The target is the ferredoxin subunit of a non-heme iron oxygenase.

Target sequence: MAGHRIADFASIAPGTTRPYKLDGVDILLCNVGGEFYAIEDYCTHDGAPLDAGTLNGRCILCPRHGATFDVTTGEALTLPAVMPVPSFPVRREGDELIVEL

Starting nanobody binder, numbered sequentially along the chain: QVQLVETGGGLVQPGGSLRLSCTASGFTFSDSYDNWVRQAPGKGLEWLSGIRVRNGHTYYADSVKGRFTISRDNAKNTLYLQMNSLQPDDTAVYFCAKYVFDYEGGDRRFIEPIWGQGTQVTVSS

Computed backbone of the complex, before any changes:
């Protein structure tokens, strides 16, 4: 596992997300009530970027066809998505988050 | 052209074991997310397990955790699902499904999911 450091996470407001490219992988960092979660930034239905979607609680809505995912686990919650989006461990070290790909 | 072919389905008694295989052709597997999904009679699709080929991390639905094991043989381009302690409610058509990434101009991009045709598993006394 490769740890990747994110130093600017404090500017991500609760209930919002920010995309990152870490080691060539598109990652969506999600602030759920002050806790951070990381998923791949693609809807598993058709590849739509999830960063264009709306985060509501722990659910992100894909804007293209309305699939939703739980950002804490990557689970697909509603059709048309069936497969989960990959999720990654996130831990806090001081003023940085560490995302483990 | 990419094709997925599942094999290894069949009839098994309750408590038995079965190993499913999914062989892919026509693309590289260095950066894909490989999945098993099933559909029981009269039911919708249920995701069971996935493996991210890039790092080997495995994921399981709660309904199968501890009983099913996903794995890959990269040399054979083959995805496996080892199913143990099978019960009648595991009866379903089992599909492999993959989404892959390739690189265009140095950027990693998602390729639309690819599904196999499925293999029937029947668990019956």
């Amino acid at each position: 596992m490769a740890g990747h450091r994110i130093a600017d996470f404090a500017s991500i407001a609760p209930g919002t997300t920010r995309p990152y490219k870490l080691d060539g992988v598109d990652i969506l960092l999600c602030n759920v009530g002050g806790e951070f979660y990381a998923i791949e930034d693609y809807c598993t239905h058709d590849g739509a970027p999830l960063d264009a979607g709306t985060l509501n609680g722990r659910c992100i809505l894909c804007p293209r066809h309305g699939a939703t995912f739980d950002v804490t686990t990557g689970e697909a919650l509603t059709l048309p998505a069936v497969m989960p989006v990959p999720s990654f461990p996130v831990r806090r070290e001081g003023d940085e988050l560490i995302v483990e790909l | 052209q990419v094709q997925l072919v599942e094999t290894g389905g069949g009839l098994v008694q309750p408590g038995g074991s079965l190993r499913l295989s999914c062989t892919a052709s026509g693309f590289t597997f260095s950066d894909s997310y490989d999945n098993w999904v099933r559909q029981a009679p009269g039911k919708g699709l249920e995701w069971l397990s996935g493996i991210r080929v890039r790092n080997g991390h495995t994921y399981y639905a709660d309904s199968v955790k501890g009983r099913f094991t996903i794995s890959r043989d990269n040399a054979k381009n083959t995805l496996y699902l080892q199913m143990n302690s099978l019960q009648p409610d595991d009866t379903a058509v089992y599909f492999c499904a993959k989404y892959v990434f390739d690189y265009e101009g140095g950027d990693r991009r998602f390729i639309e999911p690819i599904w196999g045709q499925g293999t029937q598993v029947t668990v019956s006394s």

All structures and binding effects described here are computed predictions, and none has been measured.

Trial 1 introduces Y99I in the binder's CDR3, and predicted affinity rises sharply. Tyr99 rests against target Thr44 and Met83 and forms a hydrogen bond to the backbone of target Pro84. Isoleucine keeps the packing and adds target Tyr42, while binder Tyr33 takes over the hydrogen bond. A compact, nonpolar side chain seems to fit this patch better, even though binder Arg108 loses its salt bridge to target Glu40. Y99I is carried forward.

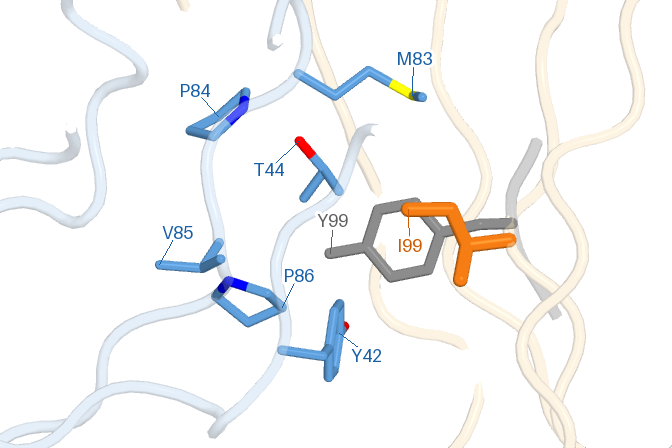
Y99I beside target Tyr42, Thr44, Met83 and Pro84, with the old side chain in gray, the new one in orange and target residues in blue. Throughout, dashed lines are the polar contacts of just the one model drawn; some don't hold up in repeat predictions, and the text doesn't count them.

Trial 2 combines R52Y+R54E in CDR2, with little change in predicted affinity. Binder Arg52 and Arg54 form salt bridges with target Glu40 and Asp23, respectively. Tyr52 offers Glu40 a hydrogen bond instead, and Glu54 finds no lasting partner. The binder also shifts, and its Arg108 pairs with Glu40, which may offset the losses. Neither mutation is kept.

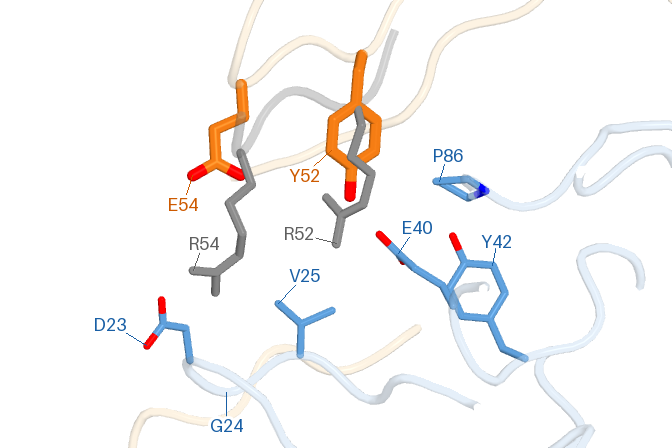
R52Y+R54E near target Asp23, Val25, Glu40 and Pro86.

In trial 3, H57N leaves predicted affinity about where it was. This CDR2 histidine only grazes target Phe88, Glu100 and Leu101, and asparagine merely brushes target Met1. There appears to be little to gain or lose in the exchange, and His57 stays.

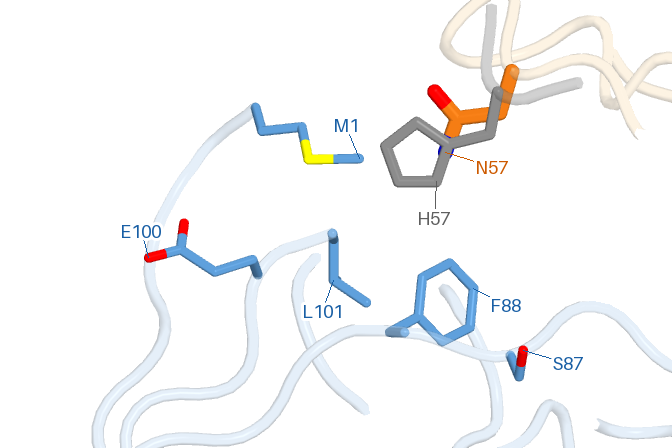
H57N with target Met1, Phe88, Glu100 and Leu101.

Trial 4 makes R109F+P113Y in CDR3, and predicted affinity falls. Binder Arg109 has a salt bridge to target Asp26, whereas Phe109 makes no sustained contact. Binder Pro113 only skims target Thr44 and His45, and the larger tyrosine presses against His45 and Met83, but binder Ile111 loses its hold on target Tyr42 and Gly47. Either the missing charge or the added bulk could be responsible, and both mutations are dropped.

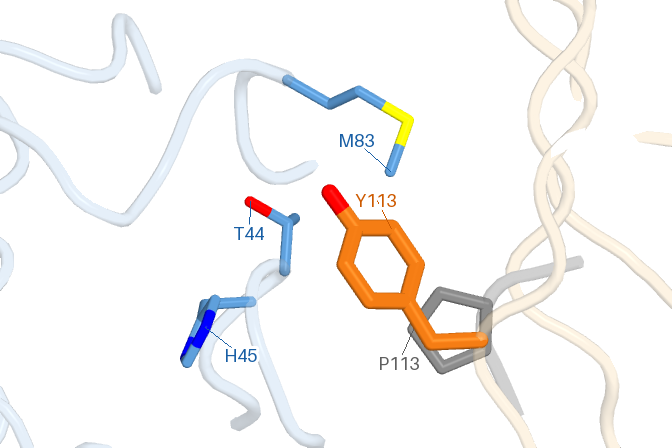
P113Y beside target Thr44, His45 and Met83.

With I111P+P113L in trial 5, predicted affinity rises. Proline at binder position 111 preserves the isoleucine's contacts with target Tyr42 and Gly47, and binder Leu113 reaches target His45 and Met83. Leucine may fill space that the short proline leaves open, and Pro111 may stiffen CDR3, but the trial does not separate their contributions. Both join Y99I in the best design so far.

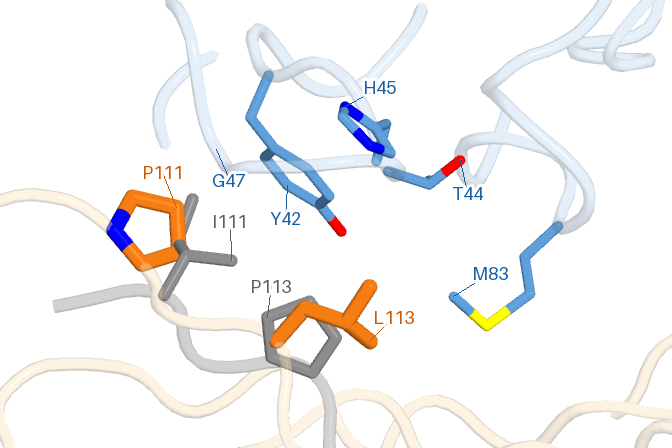
I111P+P113L among target Tyr42, His45, Gly47 and Met83.

Trial 6 tests F110G, and predicted affinity holds steady. In the best design so far, this CDR3 phenylalanine has only a glancing contact with target Gly47, and glycine has no persistent one. The ring apparently contributes little here. The mutation is not adopted.

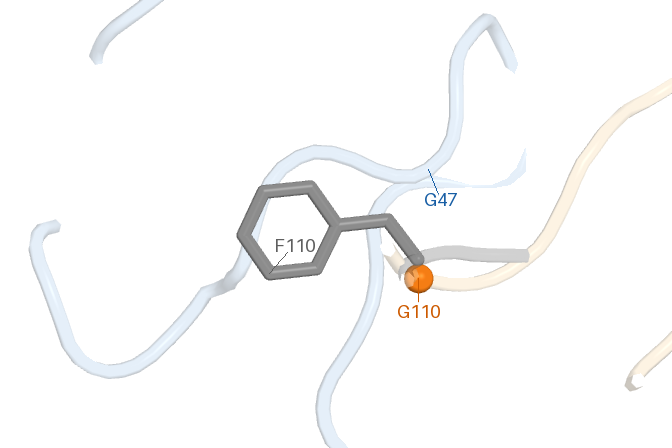
F110G next to target Gly47.

Trial 7 pairs N35I+F110Y, and predicted affinity falls steeply. Beforehand, Asn35 in the binder's CDR1 sits against target Met83, while binder Phe110 hardly reaches target Gly47. The variant yields no reliable model of the complex, so its contacts cannot explain the loss or assign it to either mutation. Both are discarded.

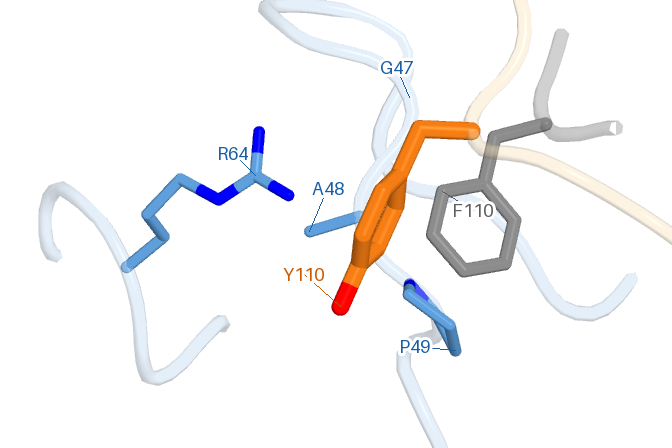
F110Y with target Gly47, Ala48, Pro49 and Arg64.

In trial 8, Y33V in CDR1 brings a large fall in predicted affinity. Binder Tyr33 lies across target Pro84 and Pro86 and donates a hydrogen bond to the Pro84 backbone. The shorter valine just brushes target Tyr42 and Pro86, and binder Leu113 loses contact with target Met83. Aromatic rings often pack well against proline, so the missing ring is a plausible cause, although the hydrogen bond disappears too. Tyr33 is retained.

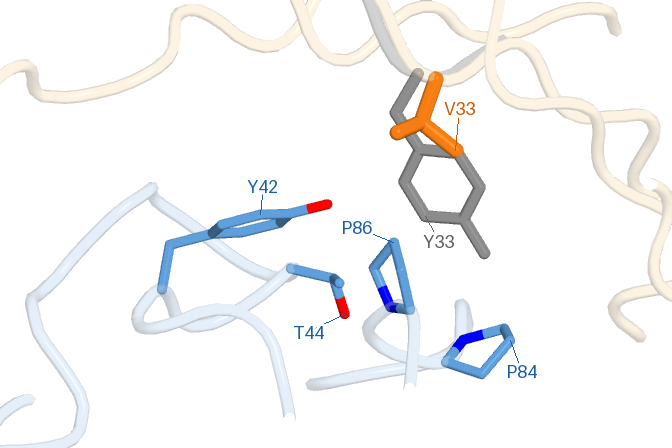
Y33V near target Tyr42, Pro84 and Pro86.

Trial 9 makes Y33F, and predicted affinity is essentially unchanged. Phenylalanine lacks the hydroxyl for the backbone hydrogen bond but still covers target Pro84 and Pro86. Set beside the valine result, this suggests that the ring supplies most of what the position contributes. The best design so far keeps its tyrosine.

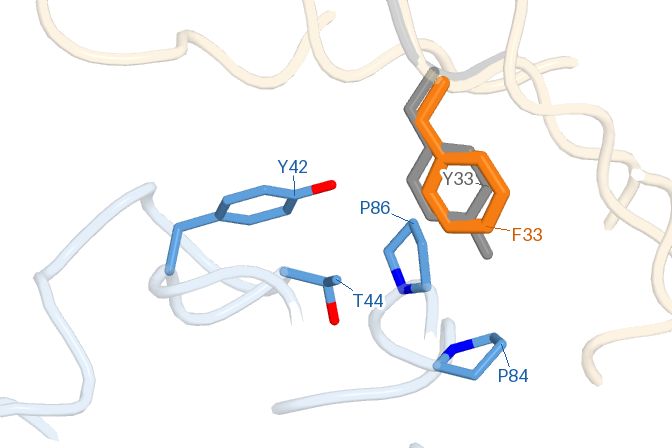
Y33F alongside target Pro84 and Pro86.

R54I, in trial 10, has no appreciable effect on predicted affinity. Binder Arg54 forms a salt bridge with target Asp23 and leans on target Val25, and isoleucine keeps only the Val25 contact. The charge pair may be worth little, as is common where water competes for the charged groups. Arg54 remains.

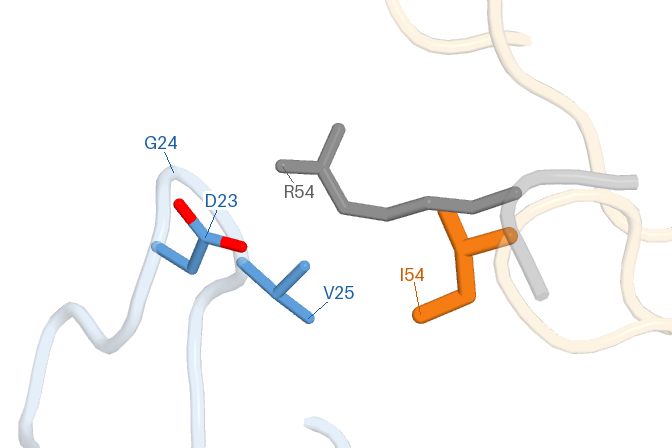
R54I with target Asp23, Gly24 and Val25.

Trial 11 introduces R52Y alone, and predicted affinity falls. The salt bridge from binder Arg52 to target Glu40 becomes a hydrogen bond. Tyrosine adds packing against target Pro86 and Phe88, and binder Arg108 pairs with Glu40, but these gains do not appear to compensate. A positive charge at position 52 seems preferable in this pose; the tolerance of tyrosine in trial 2 comes with R54E, a different CDR3 and a shifted binder. Arg52 is kept.

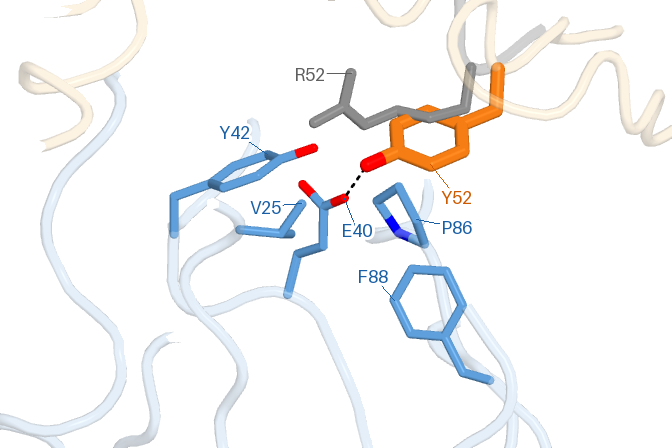
R52Y beside target Glu40, Pro86 and Phe88.

With N35V in trial 12, predicted affinity falls sharply. Binder Asn35 normally contacts target Met83, and with valine there the binder cannot be placed with confidence. Valine and the isoleucine of trial 7 are both nonpolar and branch close to the backbone, so the site may need asparagine's shape or polarity, though no dependable structure shows which. The mutation is rejected.

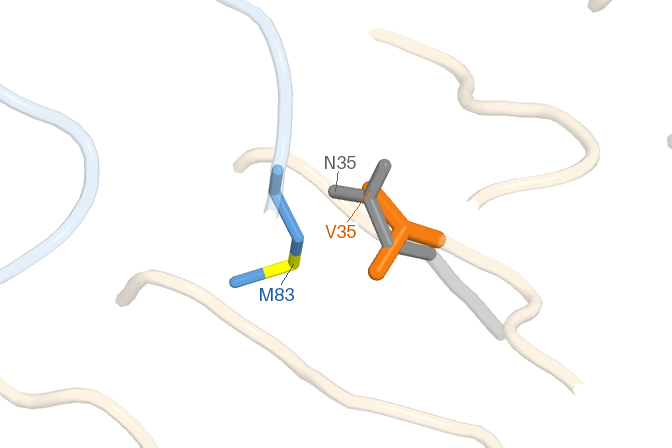
N35V next to target Met83.

Trial 13 tests I99Q, and the result is a fall in predicted affinity. Binder Ile99 nestles against target Tyr42 and Thr44. Glutamine keeps Thr44 and forms a hydrogen bond to the backbone of target Cys43, but it gives up Tyr42, and binder Leu113 loses target His45. As with the original tyrosine, a backbone hydrogen bond seems a poor substitute for nonpolar packing against Tyr42. Ile99 stays.

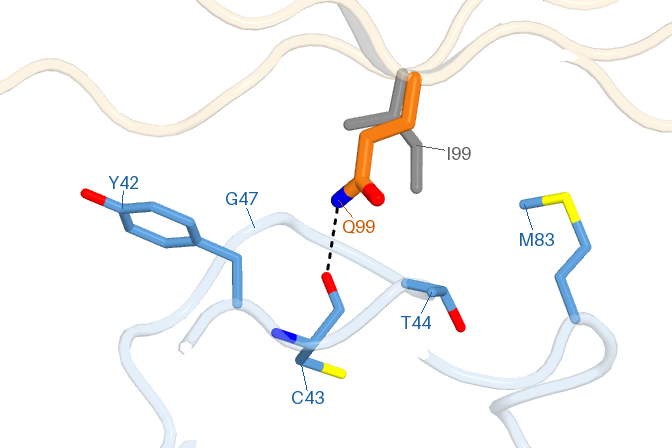
I99Q among target Tyr42, Cys43 and Thr44.

Trial 14 makes N55L in CDR2, and predicted affinity rises. Binder Asn55 only skims target Phe88 and Leu101, whereas leucine settles against target Val25 and Phe88. Nearby, binder His57 now packs against Phe88 and Leu101. The likely benefit is that a nonpolar side chain of similar size matches this hydrophobic patch better than an amide does. N55L enters the best design so far.

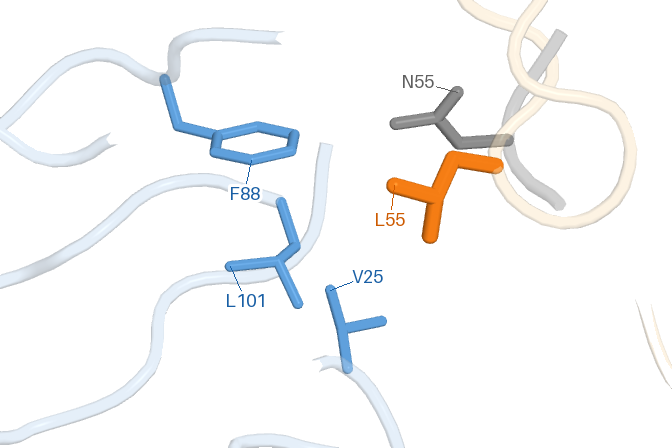
N55L with target Val25, Phe88 and Leu101.

In trial 15, L55Y causes predicted affinity to fall. Tyrosine retains the leucine's contacts with target Val25 and Phe88 and extends to target Leu101, which binder His57 no longer touches. The contacts give no clear reason for the loss, though the larger, more polar ring may fit less comfortably. Leu55 is retained.

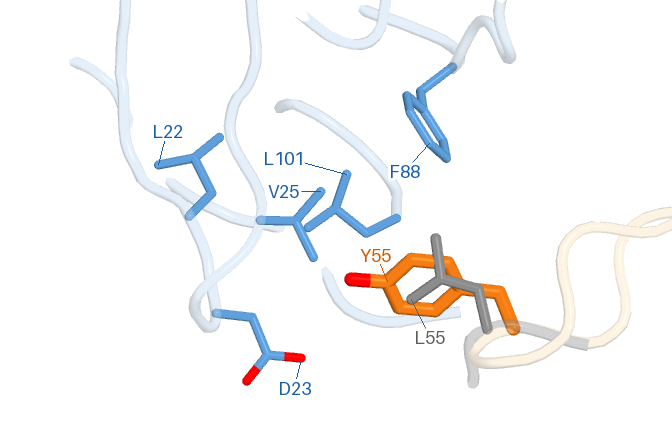
L55Y near target Val25, Phe88 and Leu101.

Trial 16 introduces F110Y alone, and predicted affinity barely moves. Binder Phe110 now rests on target Pro49, and tyrosine does the same. Although the background differs, this result and N35V together point to N35I as the probable cause of the fall in trial 7. Phe110 is left in place.

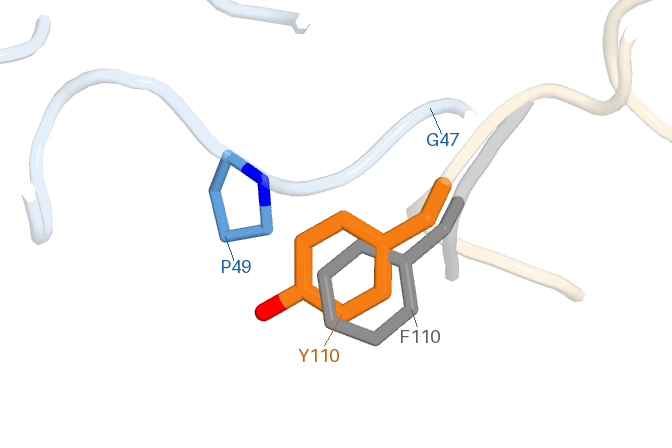
F110Y beside target Gly47 and Pro49.

Trial 17 combines R54I+L55T, and predicted affinity falls by a wide margin. Binder position 54 trades its salt bridge and backbone hydrogen bond with target Asp23 for contact with target Val25. Binder Thr55 touches target Phe88 and Leu101 but lacks the leucine's contact with Val25. Since R54I is neutral in trial 10, the smaller, polar threonine is the likelier cause, but the mutations may also interact. Neither is kept.

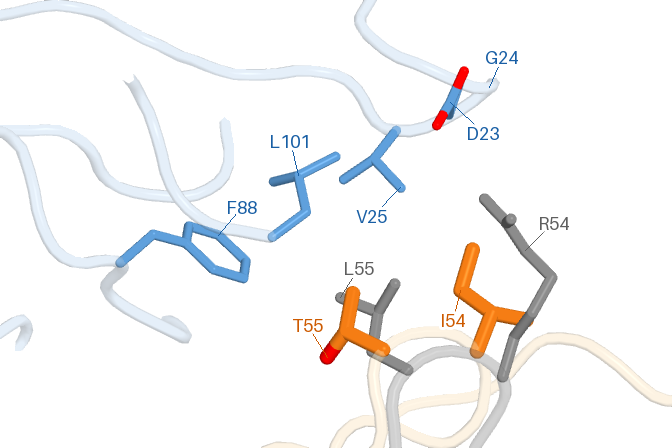
R54I+L55T with target Asp23, Val25, Phe88 and Leu101.

With R52K+H57W in trial 18, predicted affinity falls. Binder Lys52 preserves the salt bridge to target Glu40 and adds contact with target Pro86. Binder Trp57 keeps target Phe88 and Leu101 while exchanging Met1 for Pro89, and binder Leu113 loses target His45. These changes do not clearly explain the result or single out either mutation, and both are set aside.

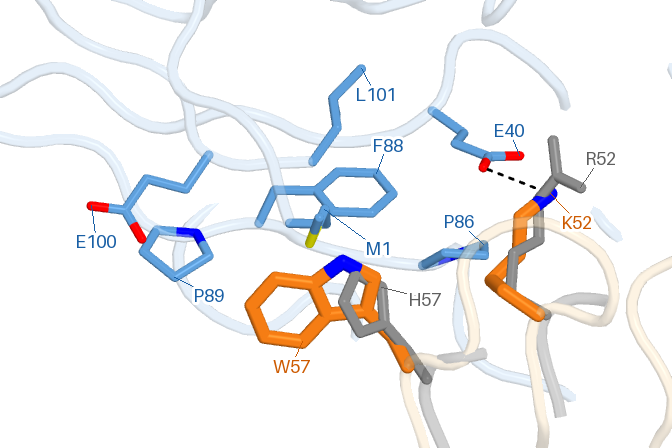
R52K+H57W among target Glu40, Pro86, Phe88, Pro89 and Leu101.

The best design overall carries N55L+Y99I+I111P+P113L. Its predicted affinity is far above that of the starting design, and its interface is modelled with confidence.

Final sequence: QVQLVETGGGLVQPGGSLRLSCTASGFTFSDSYDNWVRQAPGKGLEWLSGIRVRLGHTYYADSVKGRFTISRDNAKNTLYLQMNSLQPDDTAVYFCAKIVFDYEGGDRRFPELIWGQGTQVTVSS

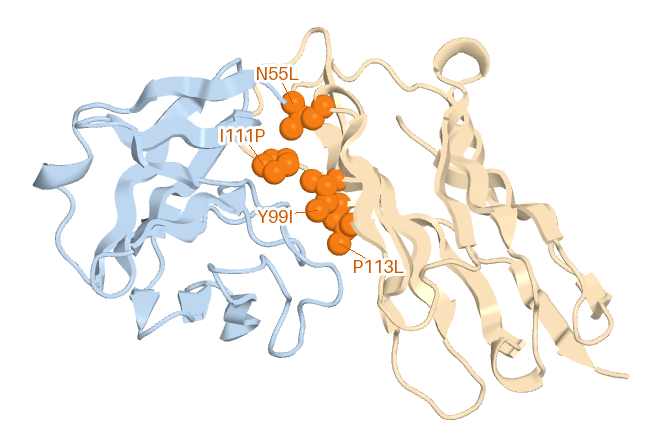
The whole final complex, with the target in pale blue, the binder in pale orange and the side chains changed by N55L+Y99I+I111P+P113L as orange spheres.

Against this target, the predictions favor medium-sized, nonpolar side chains on two patches. Binder Ile99 covers target Tyr42 and Thr44, supported by Pro111 and Leu113, which are favored as a pair and extend the contact to target Gly47, His45 and Met83. Binder Leu55 covers target Val25 and Phe88. Between these patches, the predictions favor an aromatic ring at binder position 33 beside target Pro84 and Pro86, asparagine at 35 against target Met83, and arginine at 52 opposite target Glu40. Binder framework residues Leu45 and Trp47 also contact the target around Val82, although no trial tests them.

The predictions argue against tyrosine or glutamine at binder position 99, asparagine, tyrosine and probably threonine at 55, removal of the ring at 33, and valine or probably isoleucine at 35. Binder positions 54, 57 and 110 tolerate the single substitutions tried. Extra hydrogen bonds or larger rings do not reliably raise predicted affinity, which appears to depend more on matching the size and nonpolar character of each side chain to its patch.